# A minibinder interface on a cod CARD protein

The target is a CARD domain-containing protein from Atlantic cod, Gadus morhua. Its binding site combines a helical surface rich in charged side chains with leucines and other nonpolar residues near both ends of the chain.

Target sequence: LADLELRRVRCEFVKTVKISVIRGLLDDLLEQKVFSTEDKDSVMENERSRKDRARCLIDMVIGKGEKASRIMIASMKKKYYDLCSTLGLISSPAGVGELLP

Starting binder, 65 residues: NKLKLSEKQVIYYLYRYLGSNPYFKIYIKDGKVYIIEQEDGKNYYFSQSYKKVADFLIEEIKKQQ

Backbone model:
């Protein structure tokens, strides 16, 4: 469940993502037709801080559903590998390794 | 397909999956799992089909075996 996976990493994403990554993700999501021009403009124009822009971006993708969330994760893995490593998206989710049977 | 989780187990494994930061509150109602994330004095709401979440958690547990 890609939308649940984004929910898991949401807090760290907001804390760590750089504005250049936010802009790059907005361009990718627009190209993949996950975001409209209005969606991209909402992230950049309606929010002022880096953290608020990050919140707006990830919450909008989660709200669009699992397919949209999967596209975002795939884009991040392709273009922003170090960020994905920091968030725990590269290897099997480490937090899942402590699930009890 | 034999592995099944009770509602209590689903909630427990979800807390483990999501972690303790930010704060989460999880409950199940009418076939849905509701997750409330509390961050900086605000609540962020997420909901998903109970069956989808339970199936996802079962698959995650199987990966560890």
């Amino acid at each position: 469940l890609a939308d649940l996976e984004l929910r898991r990493v949401r807090c760290e994403f907001v804390k760590t993502v750089k504005i250049s990554v936010i802009r790059g993700l907005l361009d990718d999501l627009l190209e993949q037709k996950v975001f409209s021009t209005e969606d991209k403009d909402s992230v950049m124009e309606n929010e002022r801080s880096r953290k608020d822009r990050a919140r707006c971006l990830i919450d909008m993708v989660i709200g669009k559903g699992e397919k949209a969330s999967r596209i975002m994760i795939a884009s991040m893995k392709k273009k922003y590998y170090d960020l994905c490593s920091t968030l725990g998206l590269i290897s099997s989710p480490a937090g899942v390794g402590e699930l009890l049977p | 397909n034999k592995l099944k989780l009770s509602e209590k187990q689903v909630i427990y494994y979800l807390y483990r999956y999501l972690g303790s930061n930010p704060y989460f509150k999880i409950y199940i109602k009418d076939g849905k799992v509701y997750i409330i994330e509390q961050e900086d004095g605000k609540n962020y709401y997420f909901s998903q089909s109970y069956k989808k979440v339970a199936d996802f958690l079962i698959e995650e547990i199987k990966k560890q075996q």

The target presents basic Arg7, Arg8, Arg10 and Arg55, acidic Asp3, Asp59 and Glu66, nonpolar Leu1, Leu4 and Ile62, and a tail carrying Val96 and Leu99. All structures and binding outcomes here are computed, not measured. Each step makes replacements in the parent sequence, the best design so far, and only an improvement is carried forward.

## The second helix and neighbouring strands

Bearing Lys52→Asp, the binder is predicted to bind far less strongly. Lys52, in its second helix, rests against target Leu1, whereas the variant has no reliably modelled position on the target. A short, acidic side chain may be a poor substitute for lysine's long hydrocarbon stem and positive tip.

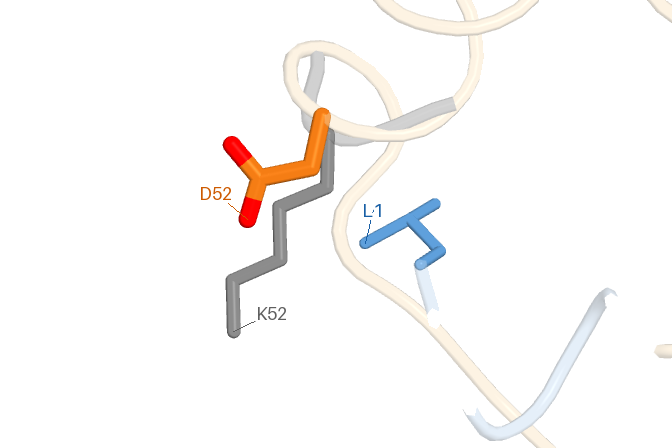
Binder Lys52→Asp beside target Leu1, with the old side chain gray, the new one orange and the target blue. In every panel, a dashed line is a polar contact in that particular model; only those that persist from model to model count as bonds in the text.

For the Ile35→Lys + Lys52→Arg variant, predicted affinity declines sharply, again without a dependable arrangement. In the parent sequence, Ile35 on the second strand only grazes target Leu4. Either a charge near that leucine or arginine's broader head near target Leu1 could be responsible.

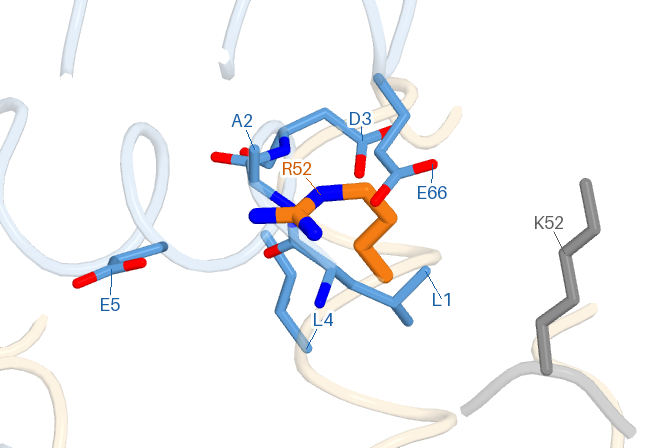
Lys52→Arg overlaid on the parent's pose, near target Leu1, Asp3, Leu4 and Glu66.

Introducing Glu39→Phe + Phe46→Met greatly decreases predicted affinity and leaves the binder's placement uncertain. Glu39 normally forms salt bridges with target Arg10 and Arg55, while Phe46, on the third strand, covers target Asp3, Leu4, Arg7 and Ile62. The charge at one position and the ring at the other disappear together, so their effects cannot be separated.

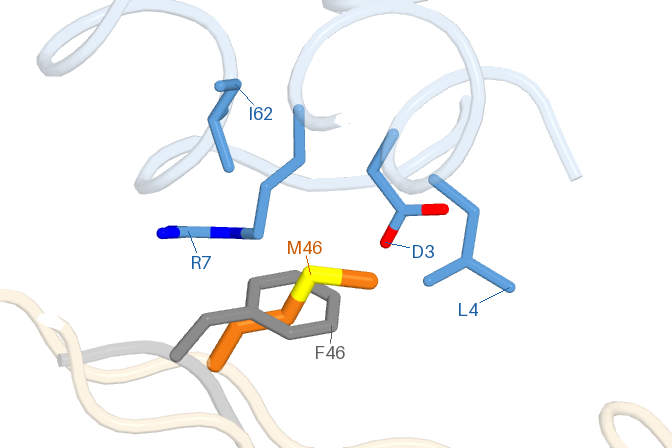
Phe46→Met among target Asp3, Leu4, Arg7 and Ile62.

The Gln64→Asn variant is expected to keep roughly the affinity of the parent sequence. Gln64, at the end of the second helix, hydrogen-bonds to the backbone of target Val96 and touches target Leu99; the shorter asparagine meets target Gly97 instead. Binder Arg16 and Ile61 also lose contacts with the tail, suggesting that these particular interactions contribute little. The starting design remains the parent sequence.

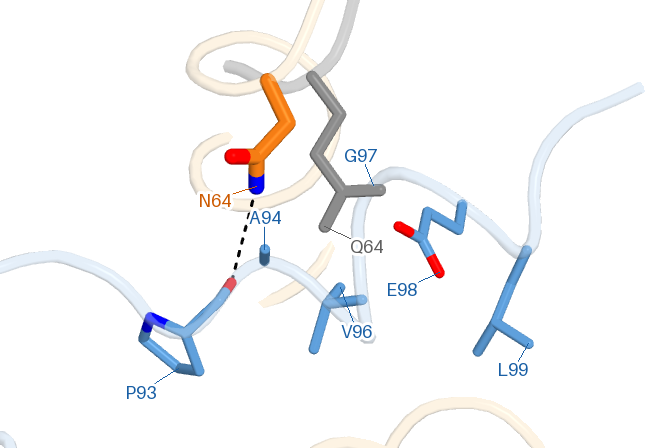
Gln64→Asn beside target Val96, Gly97 and Leu99.

## The sheet facing the target's helices

Bearing Glu37→Ser + Gln48→Lys + Phe56→Tyr, the binder is predicted to bind more strongly. Ser37 trades salt bridges with target Arg7 and Arg10 for a hydrogen bond to that Arg7. Where Gln48 hydrogen-bonds to target Asp3, Lys48 forms salt bridges with target Asp3 and Glu66, and binder Lys52 now pairs with the same glutamate. Tyr56 stays against target Leu1 and Leu4. Better charge matching may help, though no replacement is isolated. All three are carried forward.

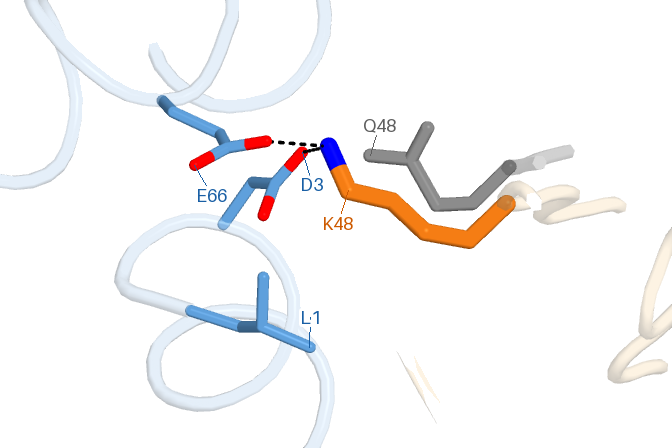
Gln48→Lys near target Leu1, Asp3 and Glu66.

For the Lys48→Phe variant, predicted affinity improves. This third-strand position gives up its salt bridges and lays a ring against target Asp3, Leu4, Arg7 and Ile62. Binder Leu14 regains contact with target Leu4, while binder Leu18 and Phe24 reach target Arg7. Covering nonpolar surface, including the stems of charged residues, is apparently worth more here than pairing charges. Phe48 joins the parent sequence.

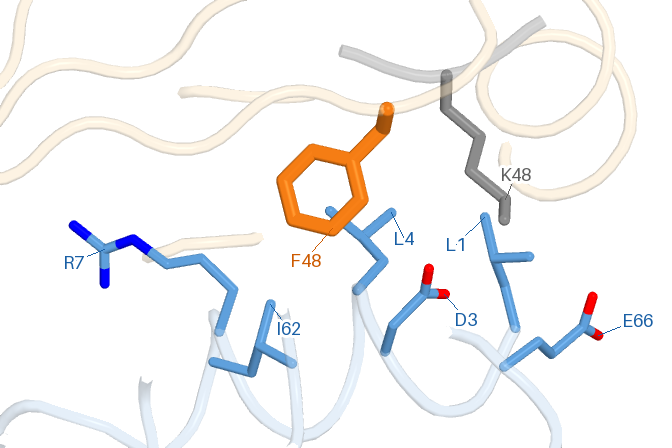
Lys48→Phe among target Asp3, Leu4, Arg7, Ile62 and Glu66.

Introducing Tyr13→Glu + Phe46→Trp leaves predicted affinity about unchanged. Position 13, in the first helix, loses its contact with target Leu99. Phe46 by now lies against target Arg7, Arg10, Asp59 and Ile62; tryptophan keeps these neighbours and adds a hydrogen bond to the aspartate. The binder also shifts, and its Ser37 lets go of target Arg7. Gains and losses may cancel, and neither replacement is kept.

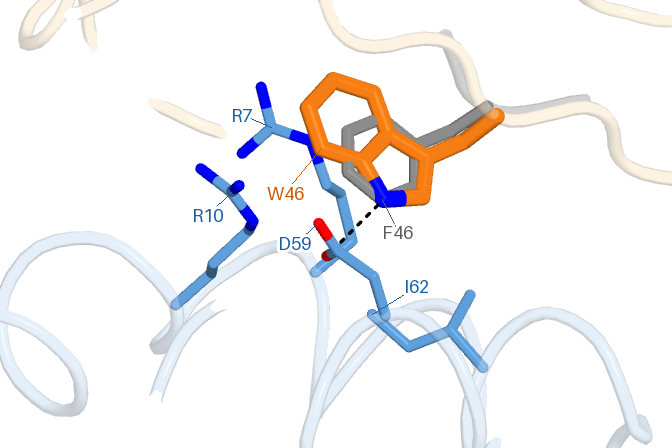
Phe46→Trp among target Arg7, Arg10, Asp59 and Ile62.

## Around the target's leucines and arginines

The Phe24→Ile + Tyr56→Phe variant is expected to gain affinity. On the first strand, Ile24 only brushes target Arg7, which the larger ring contacts. Position 56 returns to phenylalanine, still against target Leu1 and Leu4, and binder Gln64 picks up target Leu99. Shedding a hydroxyl may suit those nonpolar neighbours, but the contacts do not clearly explain the gain. Both replacements enter the parent sequence.

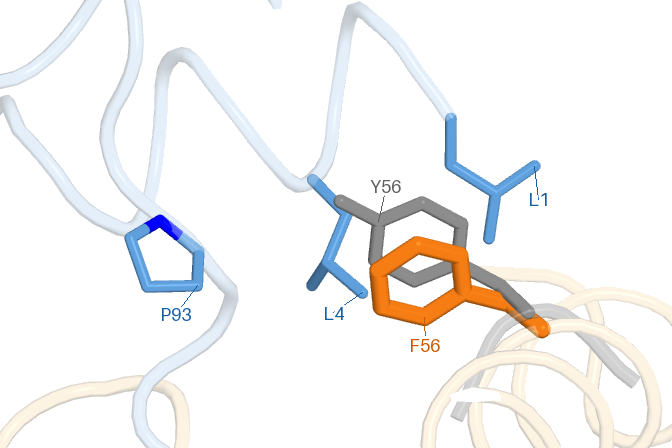
Tyr56→Phe beside target Leu1, Leu4 and Pro93.

Bearing Glu39→Gln + Lys52→Val, the binder is predicted to bind far less strongly, and no trustworthy complex emerges. Neutral glutamine cannot reproduce the salt bridges to target Arg10 and Arg55, nor valine the one to target Glu66. Either lost charge could matter.

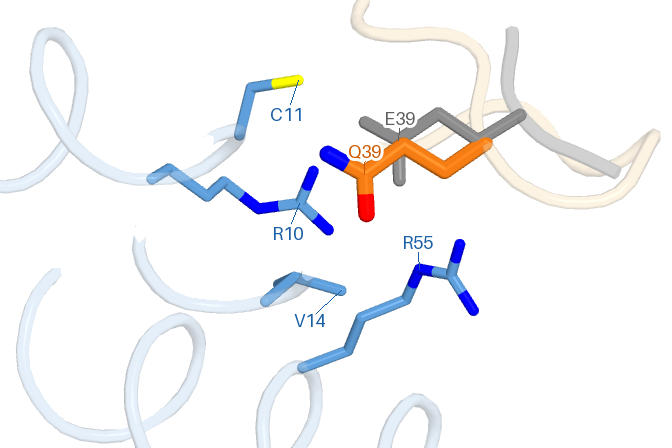
Glu39→Gln overlaid on the parent's pose, near target Arg10 and Arg55.

For the Ser37→Glu + Lys52→Glu + Gln64→Asn variant, predicted affinity declines. Glu37 recovers salt bridges with target Arg7 and Arg10, and Asn64 moves from target Leu99 to Gly97. Glu52 still touches target Leu1 but no longer pairs with target Glu66, which it may repel. New salt bridges in one place do not guarantee a better interface overall.

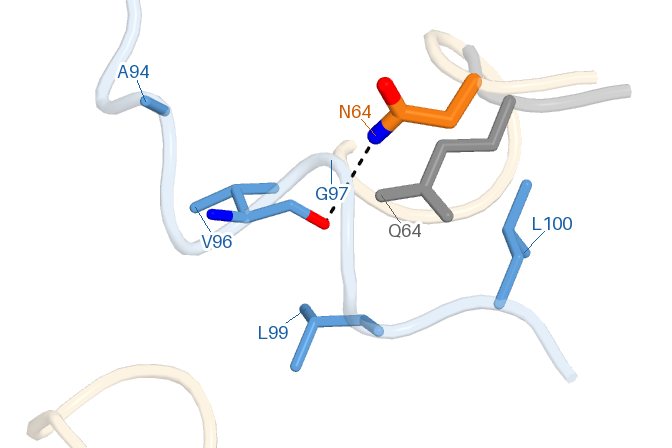
Gln64→Asn near target Val96, Gly97, Leu99 and Leu100.

Introducing Phe56→Ala greatly decreases predicted affinity. Alanine's methyl group still reaches target Leu1 but not Leu4, and binder Gln64 loses target Leu99. Because this step changes one residue alone, it is good evidence that the ring matters, probably by shielding the two nearby leucines from water.

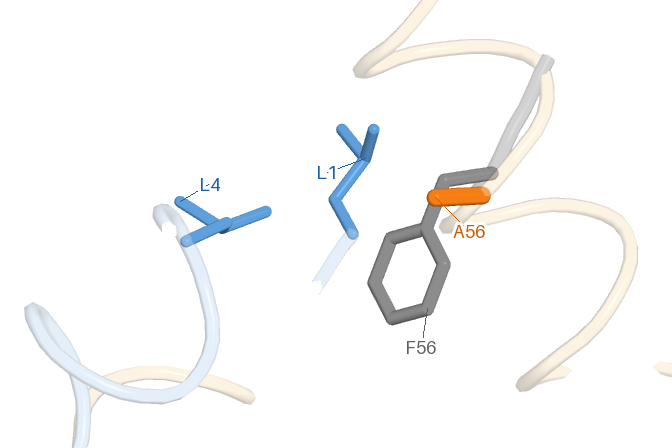
Phe56→Ala beside target Leu1 and Leu4.

## The binder's two helices and the adjoining sheet

The Tyr17→Phe + Phe46→Tyr + Phe48→Tyr variant is expected to lose much of its affinity, and it cannot be placed with confidence. Position 17, which lies against target Leu4 and Arg8 in the parent sequence, loses a hydroxyl, while both sheet rings gain one. A polar group at position 48, near target Leu4 and Ile62, could be costly, as could the change at 17.

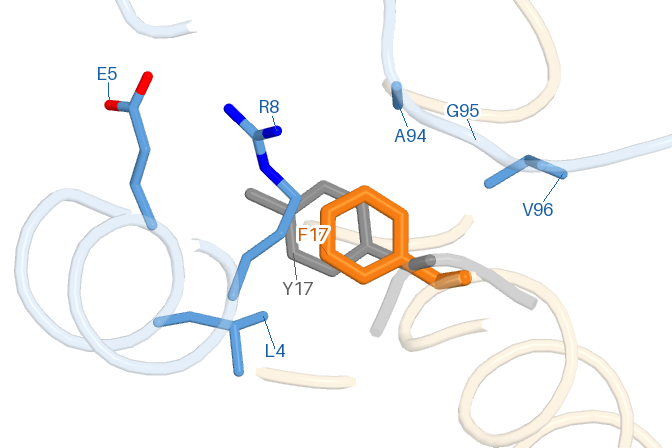
Tyr17→Phe overlaid on the parent's pose, near target Leu4, Glu5, Arg8 and Val96.

Bearing Tyr13→Met + Ser37→Tyr, the binder is predicted to bind less strongly. Met13 keeps target Leu99 and adds target Val96, while Tyr37 exchanges the hydrogen bond to target Arg7 for contact with target Cys11. The salt bridges from binder Glu39 to target Arg10 and from binder Asp40 to target Arg55 vanish, perhaps because the bulky tyrosine disturbs its neighbours.

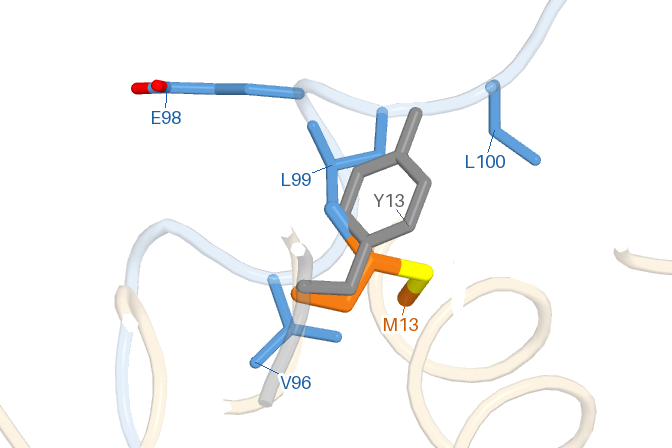
Tyr13→Met beside target Val96, Glu98 and Leu99.

For the Val53→Trp variant, predicted affinity declines steeply. Valine, in the second helix, scarcely reaches target Leu1 and Leu4, and tryptophan presses against both. However, binder Leu14 loses target Leu4 and binder Gln64 loses target Leu99. The large ring probably crowds an area that is already well filled.

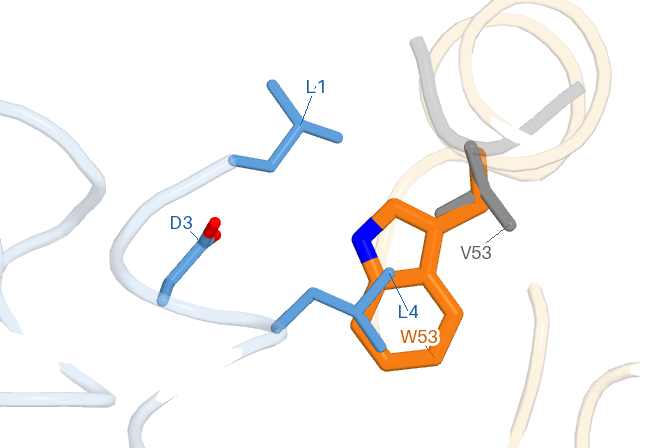
Val53→Trp beside target Leu1, Asp3 and Leu4.

Introducing Tyr17→Phe + Glu39→Phe greatly decreases predicted affinity, leaving the binding geometry unresolved. Position 17 loses its hydroxyl near target Arg8, and position 39 loses the charge that pairs with target Arg10 and Arg55. Each replacement also appears in an earlier variant that fares badly, but neither is tested alone.

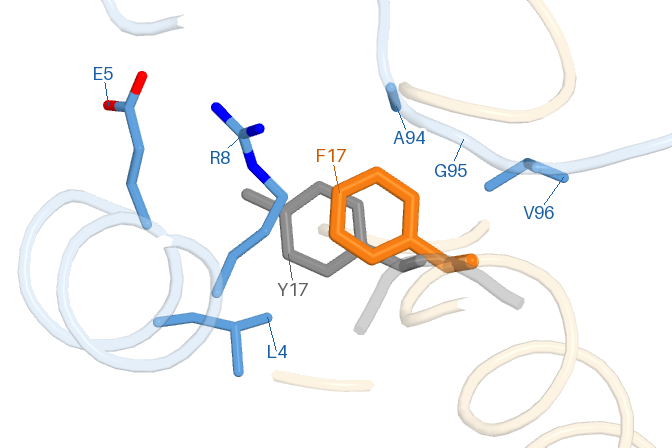
Tyr17→Phe superimposed on the parent's pose, with target Leu4, Arg8 and Val96.

The Phe46→Tyr variant is expected to keep about the same affinity, and is not adopted. The ring retains its neighbours and adds hydrogen bonds to target Arg10 and Asp59, while binder Ile35 loses target Arg7. The new bonds may merely replace bonds to water. This tolerance suggests that the earlier triple aromatic variant suffers from position 17, position 48 or the combination.

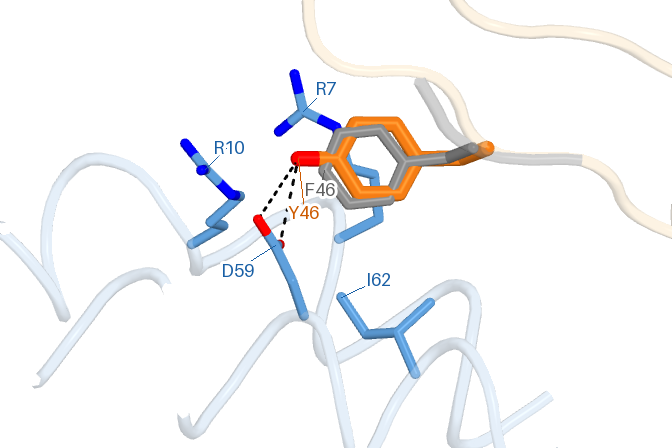
Phe46→Tyr among target Arg7, Arg10, Asp59 and Ile62.

Bearing Arg16→Tyr + Glu39→Ser, the binder is predicted to bind far less strongly, with no convincing fit to the target. Arg16, in the first helix, only skims target Val96 and Glu98. The loss of Glu39's salt bridges is therefore the likelier cause, although the new tyrosine may contribute.

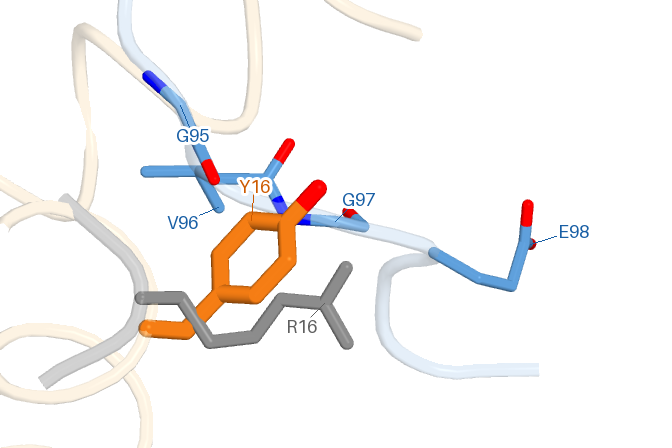
Arg16→Tyr overlaid on the parent's pose, near target Val96, Gly97 and Glu98.

For the Leu3→Val + Val53→Phe + Gln64→Asn variant, predicted affinity declines greatly. Binder position 3, in a loop, makes no lasting contact either way, and Asn64 gives up target Leu99. Phe53 settles on target Leu4, but binder Phe56 loses that leucine and binder Phe48 loses target Asp3 and Ile62. As with tryptophan, a ring at 53 seems to displace useful packing.

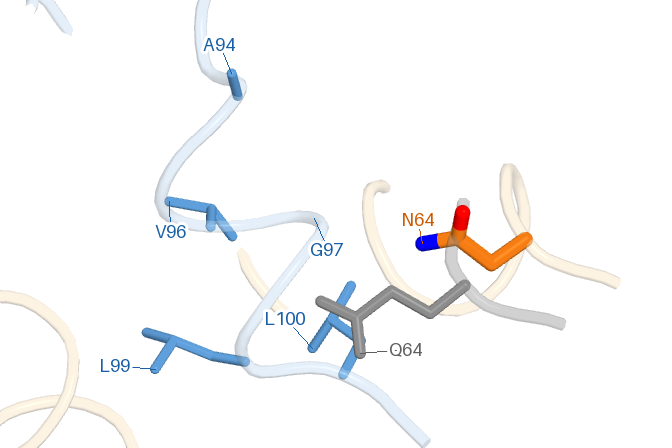
Gln64→Asn beside target Gly97, Leu99 and Leu100.

## The whole interface

The best design differs from the start by Phe24→Ile + Glu37→Ser + Gln48→Phe. It is predicted to bind far more strongly, through a confidently modelled interface.

Final sequence: NKLKLSEKQVIYYLYRYLGSNPYIKIYIKDGKVYIISQEDGKNYYFSFSYKKVADFLIEEIKKQQ

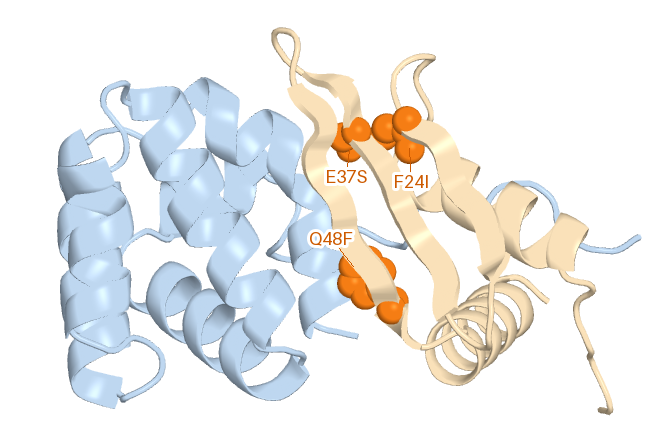
The final complex, with the target pale blue, the binder pale orange and side chains that differ from the start as orange spheres.

The predictions favor a nonpolar centre built around target Leu4, with binder Phe48 also covering target Arg7 and Ile62, and binder Phe56 reaching target Leu1. Single replacements support both rings. Binder Leu14, Tyr17 and Leu18 extend this packing, and position 46 accepts phenylalanine or tyrosine, and possibly tryptophan.

Around that centre, they favor complementary polar groups: binder Glu39 and Asp40 facing the target's Arg10 and Arg55 patch, a small Ser37 beside target Arg7, and Lys52 by target Leu1 and Glu66. Every variant lacking Glu39 fares far worse, although each carries another replacement. Contacts with the target's tail appear more negotiable. The changes to avoid are shrinking binder position 56 to alanine, placing a ring at 53, making 52 acidic and removing the negative charge at 39.